The target was a DUF4398 domain-containing protein from Bacteroidota: MKRLYSIHILVLVFLFSSFKVDKACEYAGSNINFVKTQTEKAIAVDDINQARYFAYKALNAIEKSKNQLMECGCEYAKENITEGLSNLKLAIKATALNSTRILLNRALENTIGSLESLAEHELHDSKYGSNLLAMNTIVAKNEKTSKKKPTKEDFERKIDIALEKYRESLNKIVTSVDCNEARVFAENIYLHCEQQLLLPNLTEGKKYYNLRTKDITAAALEKLNGCK

The starting binder was a nanobody, numbered sequentially along its chain: QVQLQESGGGLVQAGGSLRLSCAASRSDFSSFTVNWYRQPPGMQRELVATISRFGGTLYADSVKGRFTISRDRARNTVYLQMNSLKPEDTGVYYCNAPSSDSPSRKLYDYWGQGTQVTVSS

The predicted pose of the binder on its target:
């Protein structure tokens, strides 16, 4: 009796590995939702010591989420929540309620950006695409949090620099990964860009980013036509 | 500039099937991403299915496994095969073809007139 058990054991190992990665992102999302809730409570209170209490709870939840974020592999969620941690640490040290609230609102924006990055990461269930899909969140964050009002040309130049990294990554995927896997990856990005372009209140930065990303991705899909 | 025409709607009993068609006036319709939307009575329009010009598909969770979007390039037509229909699938179904021109940065959003689907209990 040739060993169906050996085949079933290998399949089970692959399923558990995939299940572990999915669970890591799910747990990270739960922890970051708790950070959001505690940060909101901290903003809502009229007492600086109560604000610090909720800020400490949010900070501790970020510290507990580090391993899940590392295992999940969503770099932009990790970057956003790292900024949130920095702002929470400053908020706890602030000596006036108004200063504390300013820093807490910055931390809340970082926390929301982290959740949005995780949501975009989950829309693409491929290890190749998580950082690229989260770029819409980074573009939106840069537009909201910039204290200088950069020109249109400055925004577009920054986006083009980031998209050069995307182009390089996509070229590696096209030349080194199974054609059908690369096609699924690129199709997901292409369709995501088209969905983003249909959203109401589309900013000029998001419009430029999604148009350029769509074109770069379409060129790769042209090369991936005819997978066996 | 693109005129989309839906057909194939009608009255059907729960558990039944319908096939919707979306035809276009332009010969390059096979180069468009095509969406099917539906608008249930008294509700907002919602995305049902998408087929990209490269053949990739997406479905709303509520229709996965029951609906299939496909393209016949020879007939310049996109289909929505709807199986195991439920009363909740009742609504006006719209064909939609978004397009963009990157040099001009213009966005185009073409819609059909809609076709009624009614699923009786």
């Amino acid at each position: 009796m040739k060993r169906l058990y050996s085949i079933h054991i290998l399949v089970l190992v692959f399923l558990f590995s995939s299940f572990k990665v999915d669970k890591a992102c799910e747990y990270a999302g739960s922890n970051i939702n708790f950070v959001k809730t505690q940060t909101e409570k901290a903003i809502a209170v009229d007492d600086i010591n109560q604000a610090r209490y909720f800020a400490y709870k949010a900070l501790n939840a970020i510290e507990k989420s580090k391993n899940q974020l590392m295992e999940c592999g969503c770099e932009y969620a990790k970057e956003n929540i790292t900024e949130g941690l920095s702002n929470l640490k400053l908020a706890i040290k602030a000596t006036a309620l108004n200063s504390t609230r300013i820093l807490l609102n910055r931390a809340l924006e970082n926390t929301i950006g982290s959740l949005e990055s995780l949501a975009e990461h989950e829309l693409h269930d491929s290890k190749y695409g998580s950082n690229l899909l989260a770029m819409n969140t980074i573009v939106a964050k840069n537009e909201k949090t910039s204290k200088k009002k950069p020109t249109k040309e400055d925004f577009e130049r920054k986006i083009d620099i980031a998209l050069e990294k995307y182009r390089e990554s996509l070229n590696k995927i096209v030349t080194s990964v199974d054609c059908n896997e690369a096609r699924v990856f690129a199709e997901n990005i292409y369709l995501h860009c088209e969905q983003q372009l249909l959203l109401p209140n589309l900013t000029e930065g998001k419009k430029y980013y999604n148009l350029r990303t769509k074109d770069i991705t379409a060129a790769a899909l042209e090369k991936l036509n005819g997978c066996k | 500039q693109v005129q989309l025409q839906e057909s194939g709607g009608g009255l059907v009993q729960a558990g039944g099937s319908l096939r919707l068609s979306c035809a276009a006036s332009r010969s390059d319709f096979s180069s468009f991403t095509v969406n099917w939307y539906r608008q249930p009575p008294g509700m907002q329009r919602e995305l049902v299915a998408t087929i990209s010009r490269f053949g990739g598909t997406l479905y709303a969770d509520s229709v996965k496994g029951r609906f299939t979007i496909s393209r016949d390039r020879a007939r310049n037509t996109v289909y929505l095969q709807m199986n195991s229909l439920k009363p909740e699938d009742t609504g006006v179904y719209y064909c939609n073809a978004p397009s963009s021109d990157s040099p001009s940065r213009k966005l185009y959003d073409y819609w059909g007139q809609g076709t009624q689907v009614t699923v009786s209990s």

All structures and binding outcomes here were predicted from modeled interfaces, and none was measured.

The first step changed the binder's Gly56 to Ala, Ser102 to Ala and Asp109 to Pro, and predicted binding fell far below that of the starting design, which remained the reference. Gly56 had hydrogen-bonded through its backbone to target Glu187, and Ser102 had bonded to target Asp215, while Asp109 only grazed the surface. The variant could not be placed reliably, so the added methyl, the lost hydroxyl and the rigid proline were all possible causes.

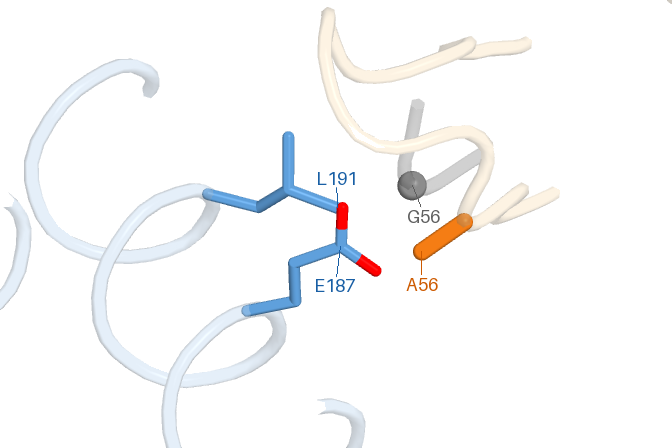
Gly56 to Ala beside target Glu187 and Leu191, with the old residue in gray, the new in orange and the target's in blue. Each close-up shows one of several predicted models, with close polar atoms joined by dashes; the discussion ignores those that don't recur across predictions.

Phe54 to Gly, Pro98 to Asn and Arg105 to Tyr came next, and the variant was predicted to bind much more weakly. Phe54 had rested against the target's Tyr190, Ala218, Leu221 and Glu222, and Pro98 against its Leu198. Arg105 had formed a salt bridge with target Glu156. No dependable complex emerged, though removing a broadly packed aromatic ring was plausibly costly.

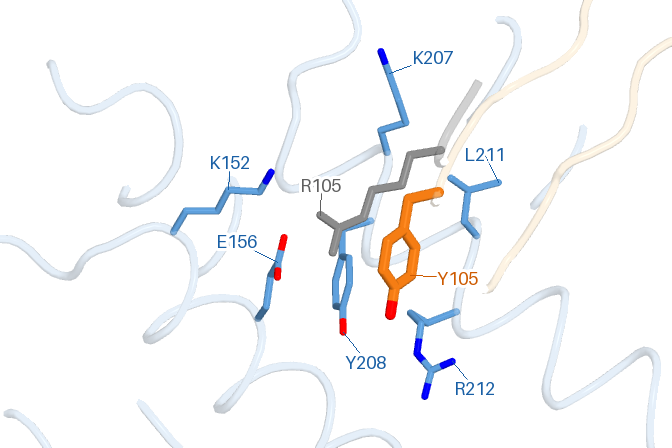
Arg105 to Tyr among target Lys152, Glu156, Tyr208 and Leu211.

With Pro98 to Val alone, predicted binding was improved, and this design became the reference. Valine lay against target Leu198 as proline had, so the contacts did not explain the gain. Its branched side chain may have fitted the leucine better, or the CDR3 loop may have relaxed without the proline ring.

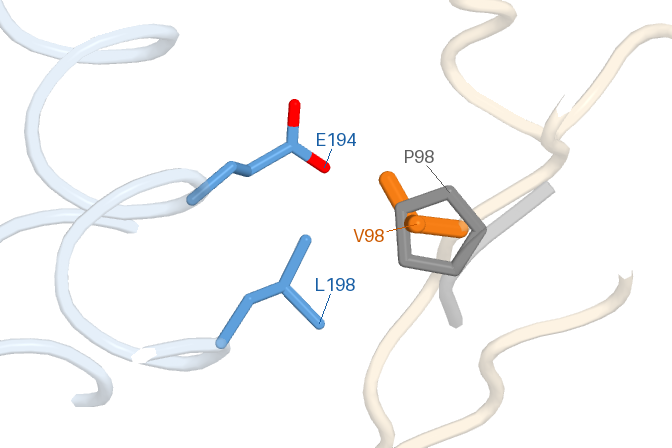
Pro98 to Val near target Glu194 and Leu198.

Leu107 to Val left predicted binding essentially unchanged, and the swap was not kept. Leucine had touched target Leu197 and Lys207, whereas the shorter valine reached only Leu197. The contact with the lysine therefore seemed dispensable.

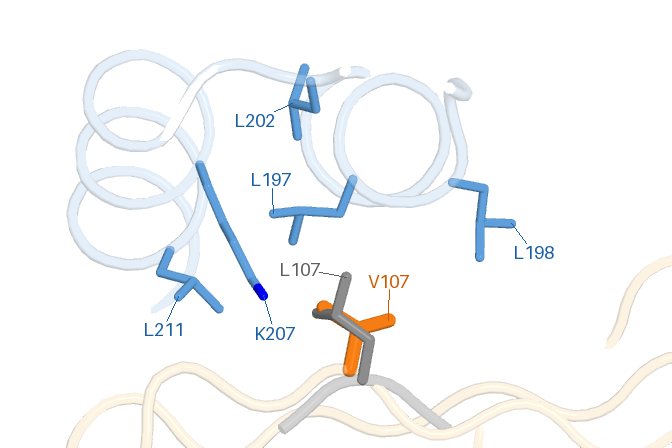
Leu107 to Val near target Leu197 and Lys207.

A step combining Arg53 to His, Phe54 to Met and Arg105 to Lys was far inferior by the score and was set aside. Arg53 had made a hydrogen bond to target Tyr190 and a salt bridge to target Glu222. Histidine is shorter and mostly neutral, methionine lacks a flat ring, and lysine offers fewer hydrogen bonds than arginine. Without a trustworthy bound structure, these effects could not be separated.

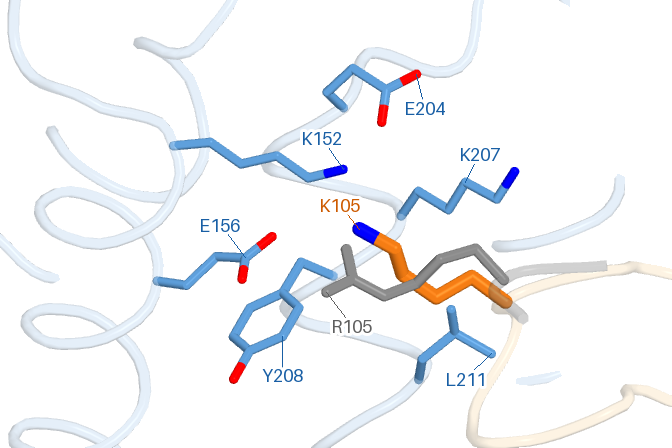
Arg105 to Lys, overlaid on the reference pose, near target Lys152, Glu156 and Tyr208.

Gly56 to Arg, Ser99 to Pro and Ser102 to Asp made the nanobody much less likely to bind, by the model, and the reference stood. The variant found no well-defined position. Ser99 had only brushed target Lys214, but proline could have reshaped its loop. Aspartate at 102 would have faced the like charge of target Asp215, and arginine may have been too large for the glycine's place.

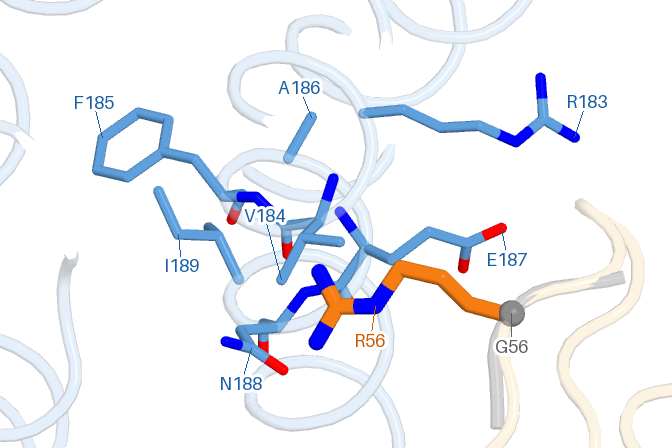
Gly56 to Arg, overlaid on the reference pose, near target Arg183, Glu187 and Asn188.

After Gly55 to Arg, Gly56 to Lys and Arg105 to Val, predicted binding was sharply reduced, and the swaps were dropped. Both glycines had sat by target Glu187, where positive charges might seem welcome, yet no reliable complex resulted. The CDR2 turn may have needed the small size and backbone freedom of glycine, although the shortening at 105 could also have contributed.

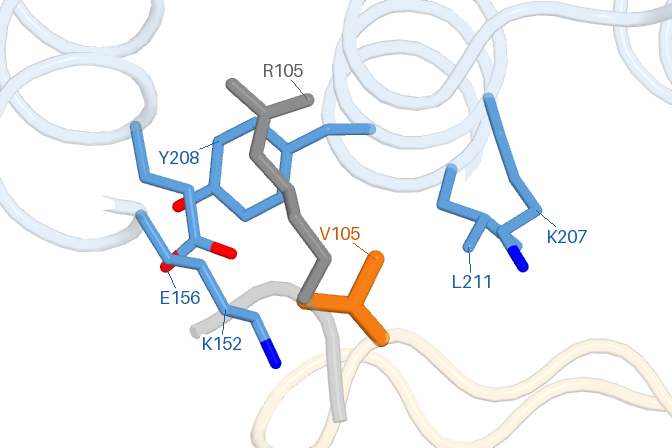
Arg105 to Val among target Glu156, Lys207, Tyr208 and Leu211.

The variant with Phe54 to Ile, Ser100 to Val and Leu107 to Trp was predicted to bind far worse and was discarded. Ser100 had hydrogen-bonded to target Lys214, which a valine side chain cannot do. Isoleucine may have covered less surface than phenylalanine, and tryptophan may have crowded target Leu197, but the placement was too uncertain to tell.

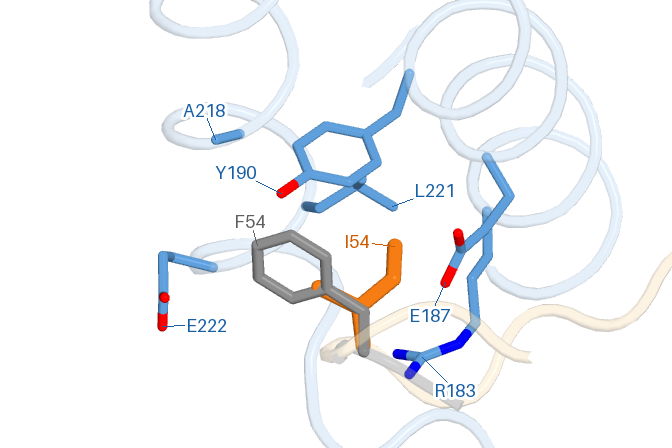
Phe54 to Ile, overlaid on the reference pose, near target Tyr190, Ala218 and Leu221.

Thr33 to Arg, Gly56 to Lys and Ser102 to Ile greatly reduced predicted binding, leaving the reference in place. Thr33, in CDR1, had both touched and hydrogen-bonded to target Glu194. All three swaps thus put bulk where a small residue had bonded to a target acid. Crowding was a reasonable suspicion, though no credible pose was available to confirm it.

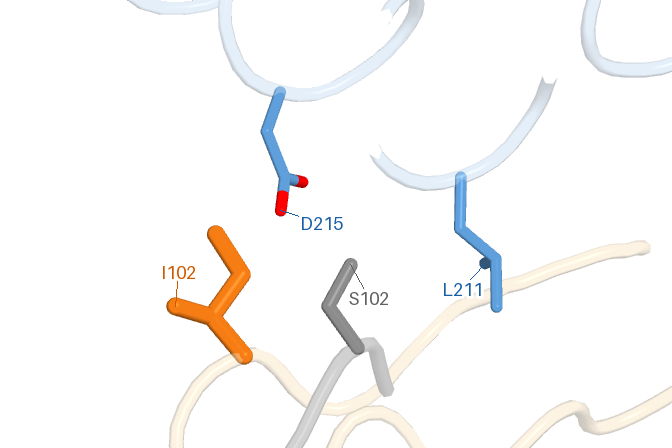
Ser102 to Ile, overlaid on the reference pose, beside target Leu211 and Asp215.

The next step introduced Ser104 to Arg, Arg105 to Met and Leu107 to Val, and the design was predicted to bind more tightly. All three joined Val98 in the reference. Arg105 had paired with target Glu156, but it also lay close to the positive charge of target Lys152. Methionine gave up both interactions, kept the backbone hydrogen bond to target Lys207 and the packing against target Tyr208 and Leu211, and added packing against target Glu204 and Lys207.

A long, neutral side chain apparently suited this patch of mixed charge. Arg104 made no lasting contact, and Val107, still on target Leu197, had made little difference alone. Met105 was thus the likeliest contributor, although it was never tested separately.

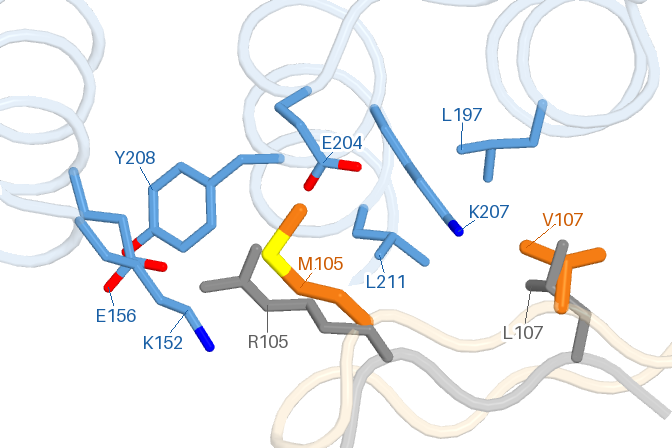
Arg105 to Met and Leu107 to Val with target Lys152, Glu156, Leu197, Glu204, Lys207, Tyr208 and Leu211.

Arg53 to Pro, Leu58 to Gln and Asp109 to Gln gave a design that was superior by the score and became the reference. Pro53 traded the salt bridge with target Glu222 for packing against target Tyr190. Gln58 preserved leucine's contact with target Leu191 and added a hydrogen bond to target Gln195, as suits a side chain with a hydrocarbon stem and a polar tip. Gln109 settled against target Leu198, which aspartate had scarcely reached. The binder's Phe54 also regained a backbone hydrogen bond to target Arg183 that the starting design had made. The gain could not be assigned to any one swap.

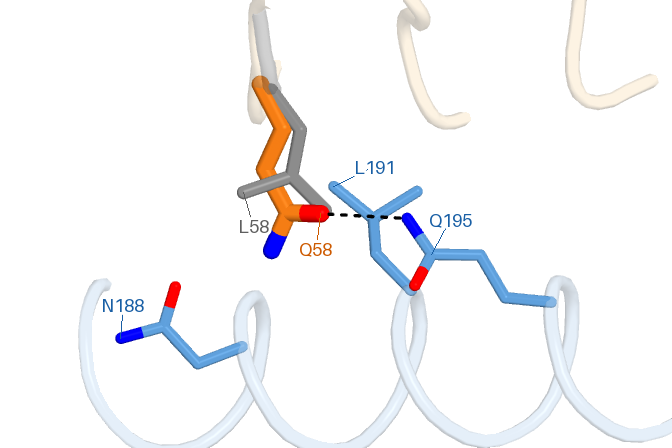
Leu58 to Gln beside target Asn188, Leu191 and Gln195.

With Thr50 to Pro, Phe54 to Met and Gly56 to Leu, the nanobody was predicted to bind far more weakly, and the reference was retained. Pro50 touched target Leu191 as threonine had. Met54 held on to target Tyr190 and Leu221 but lost Ala218, Glu222 and the backbone bond to Arg183. Leu56 leaned on target Glu187 and Leu191 without making glycine's hydrogen bond. The loss of these backbone bonds suggested that CDR2 had shifted in its seat.

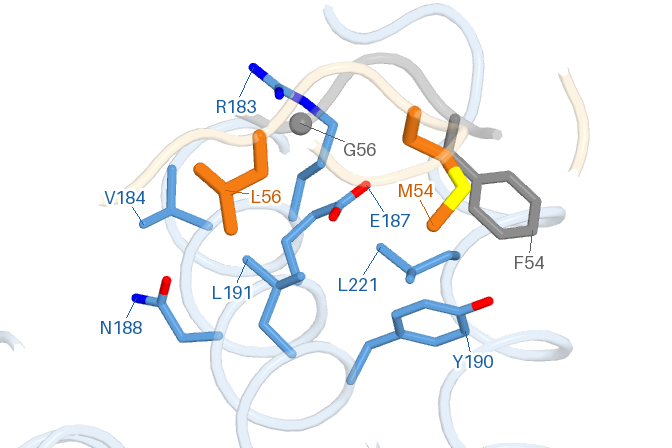
Phe54 to Met and Gly56 to Leu near target Arg183, Glu187, Tyr190, Leu191 and Leu221.

Ser52 to Arg, made alone, was far inferior by the score and was not adopted. Serine had hydrogen-bonded to target Glu187 while fitting against target Tyr190 and Leu191. Arginine formed a salt bridge with that glutamate but lost the packing, and the binder's Thr50 and Gln58 also came away from target Leu191. The long side chain seemed to prop the surfaces apart, at a cost the charge pair could not repay.

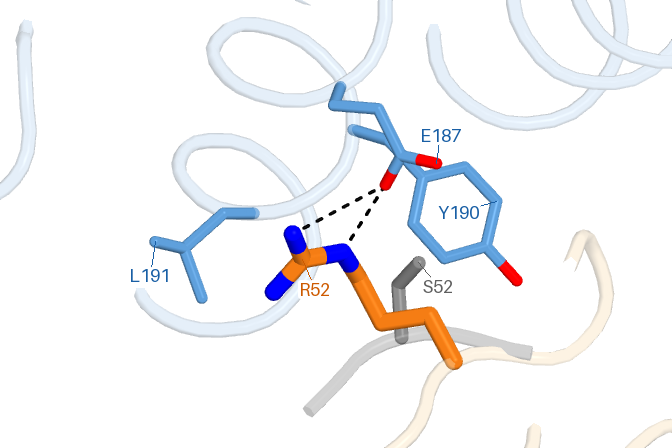
Ser52 to Arg beside target Glu187, Tyr190 and Leu191.

Thr33 to Lys, Gly55 to Ser and Gln58 to Glu left the design much less likely to bind, by the model, and none was carried forward. Its bound arrangement was unresolved. Lysine may have been too long to copy threonine's fit against target Glu194, while glutamate would have brought a charge up to the nonpolar target Leu191.

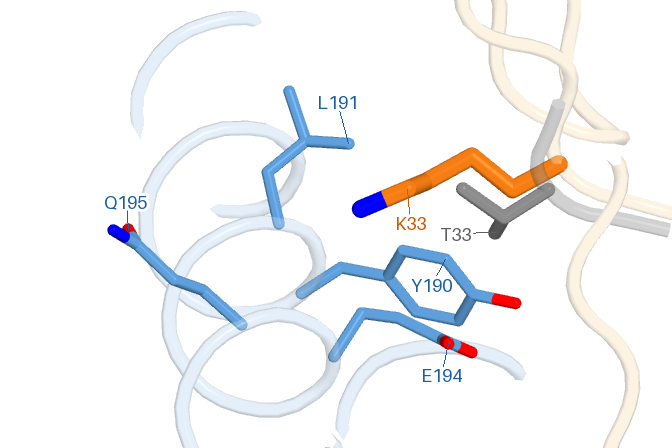
Thr33 to Lys near target Tyr190, Leu191, Glu194 and Gln195.

For Ser52 to Asn, Gly56 to Arg and Ser102 to Pro, predicted binding was greatly reduced, and the reference stayed. The swaps altered residues that had hydrogen-bonded to target Glu187 and Asp215, perhaps disturbing CDR2 and CDR3 at once. The model gave no firm placement from which to read new contacts.

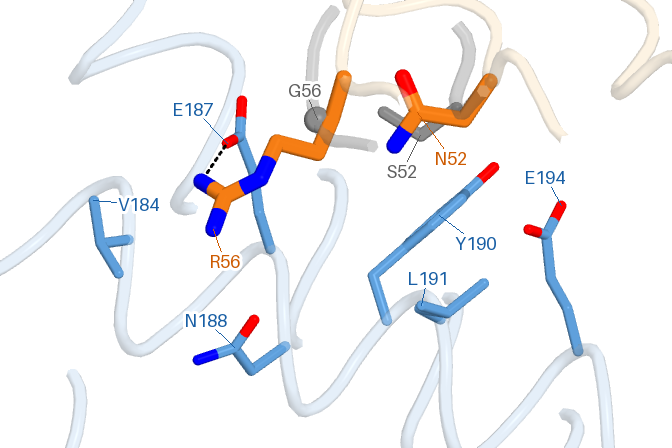
Ser52 to Asn and Gly56 to Arg near target Glu187, Tyr190 and Leu191.

The best design carried Pro53, Gln58, Val98, Arg104, Met105, Val107 and Gln109. It had a confidently modeled interface and was predicted to bind far better than the start: QVQLQESGGGLVQAGGSLRLSCAASRSDFSSFTVNWYRQPPGMQRELVATISPFGGTQYADSVKGRFTISRDRARNTVYLQMNSLKPEDTGVYYCNAVSSDSPRMKVYQYWGQGTQVTVSS

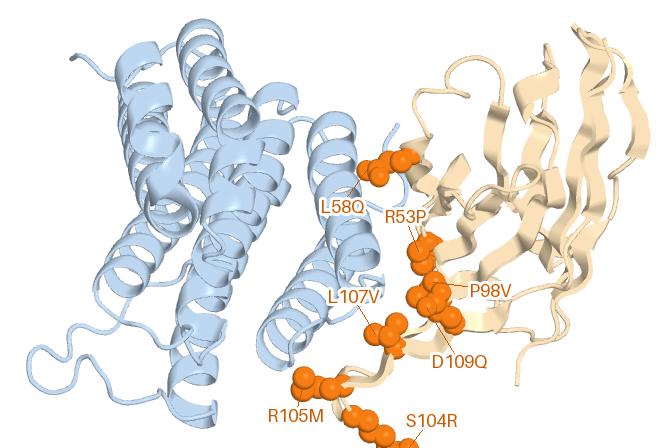
The final complex, with the target in pale blue, the binder in pale orange and side chains that differ from the start as orange spheres.

On this helical surface, the predictions favored small binder residues at the close polar contacts: Thr33 at target Glu194, Ser52 and Gly56 at Glu187, Ser100 at Lys214 and Ser102 at Asp215. Around these they favored nonpolar packing, with the binder's aromatic Phe54 across the target's Tyr190 and Leu221, Pro53 on its Tyr190, Val98 and Val107 on its Leu198 and Leu197, and a long, neutral Met105 along its Tyr208 and Leu211. Uncharged glutamines at binder positions 58 and 109 were accommodated beside target Leu191 and Leu198.

The predictions disfavored forcing long, positive side chains toward the target's acids, most clearly at binder position 52. Every variant that replaced Thr33, Phe54, Gly56 or Ser102 was also predicted to bind much worse, although always alongside other swaps. Overall, the model favored keeping this close-fitting core and extending neutral contacts around it.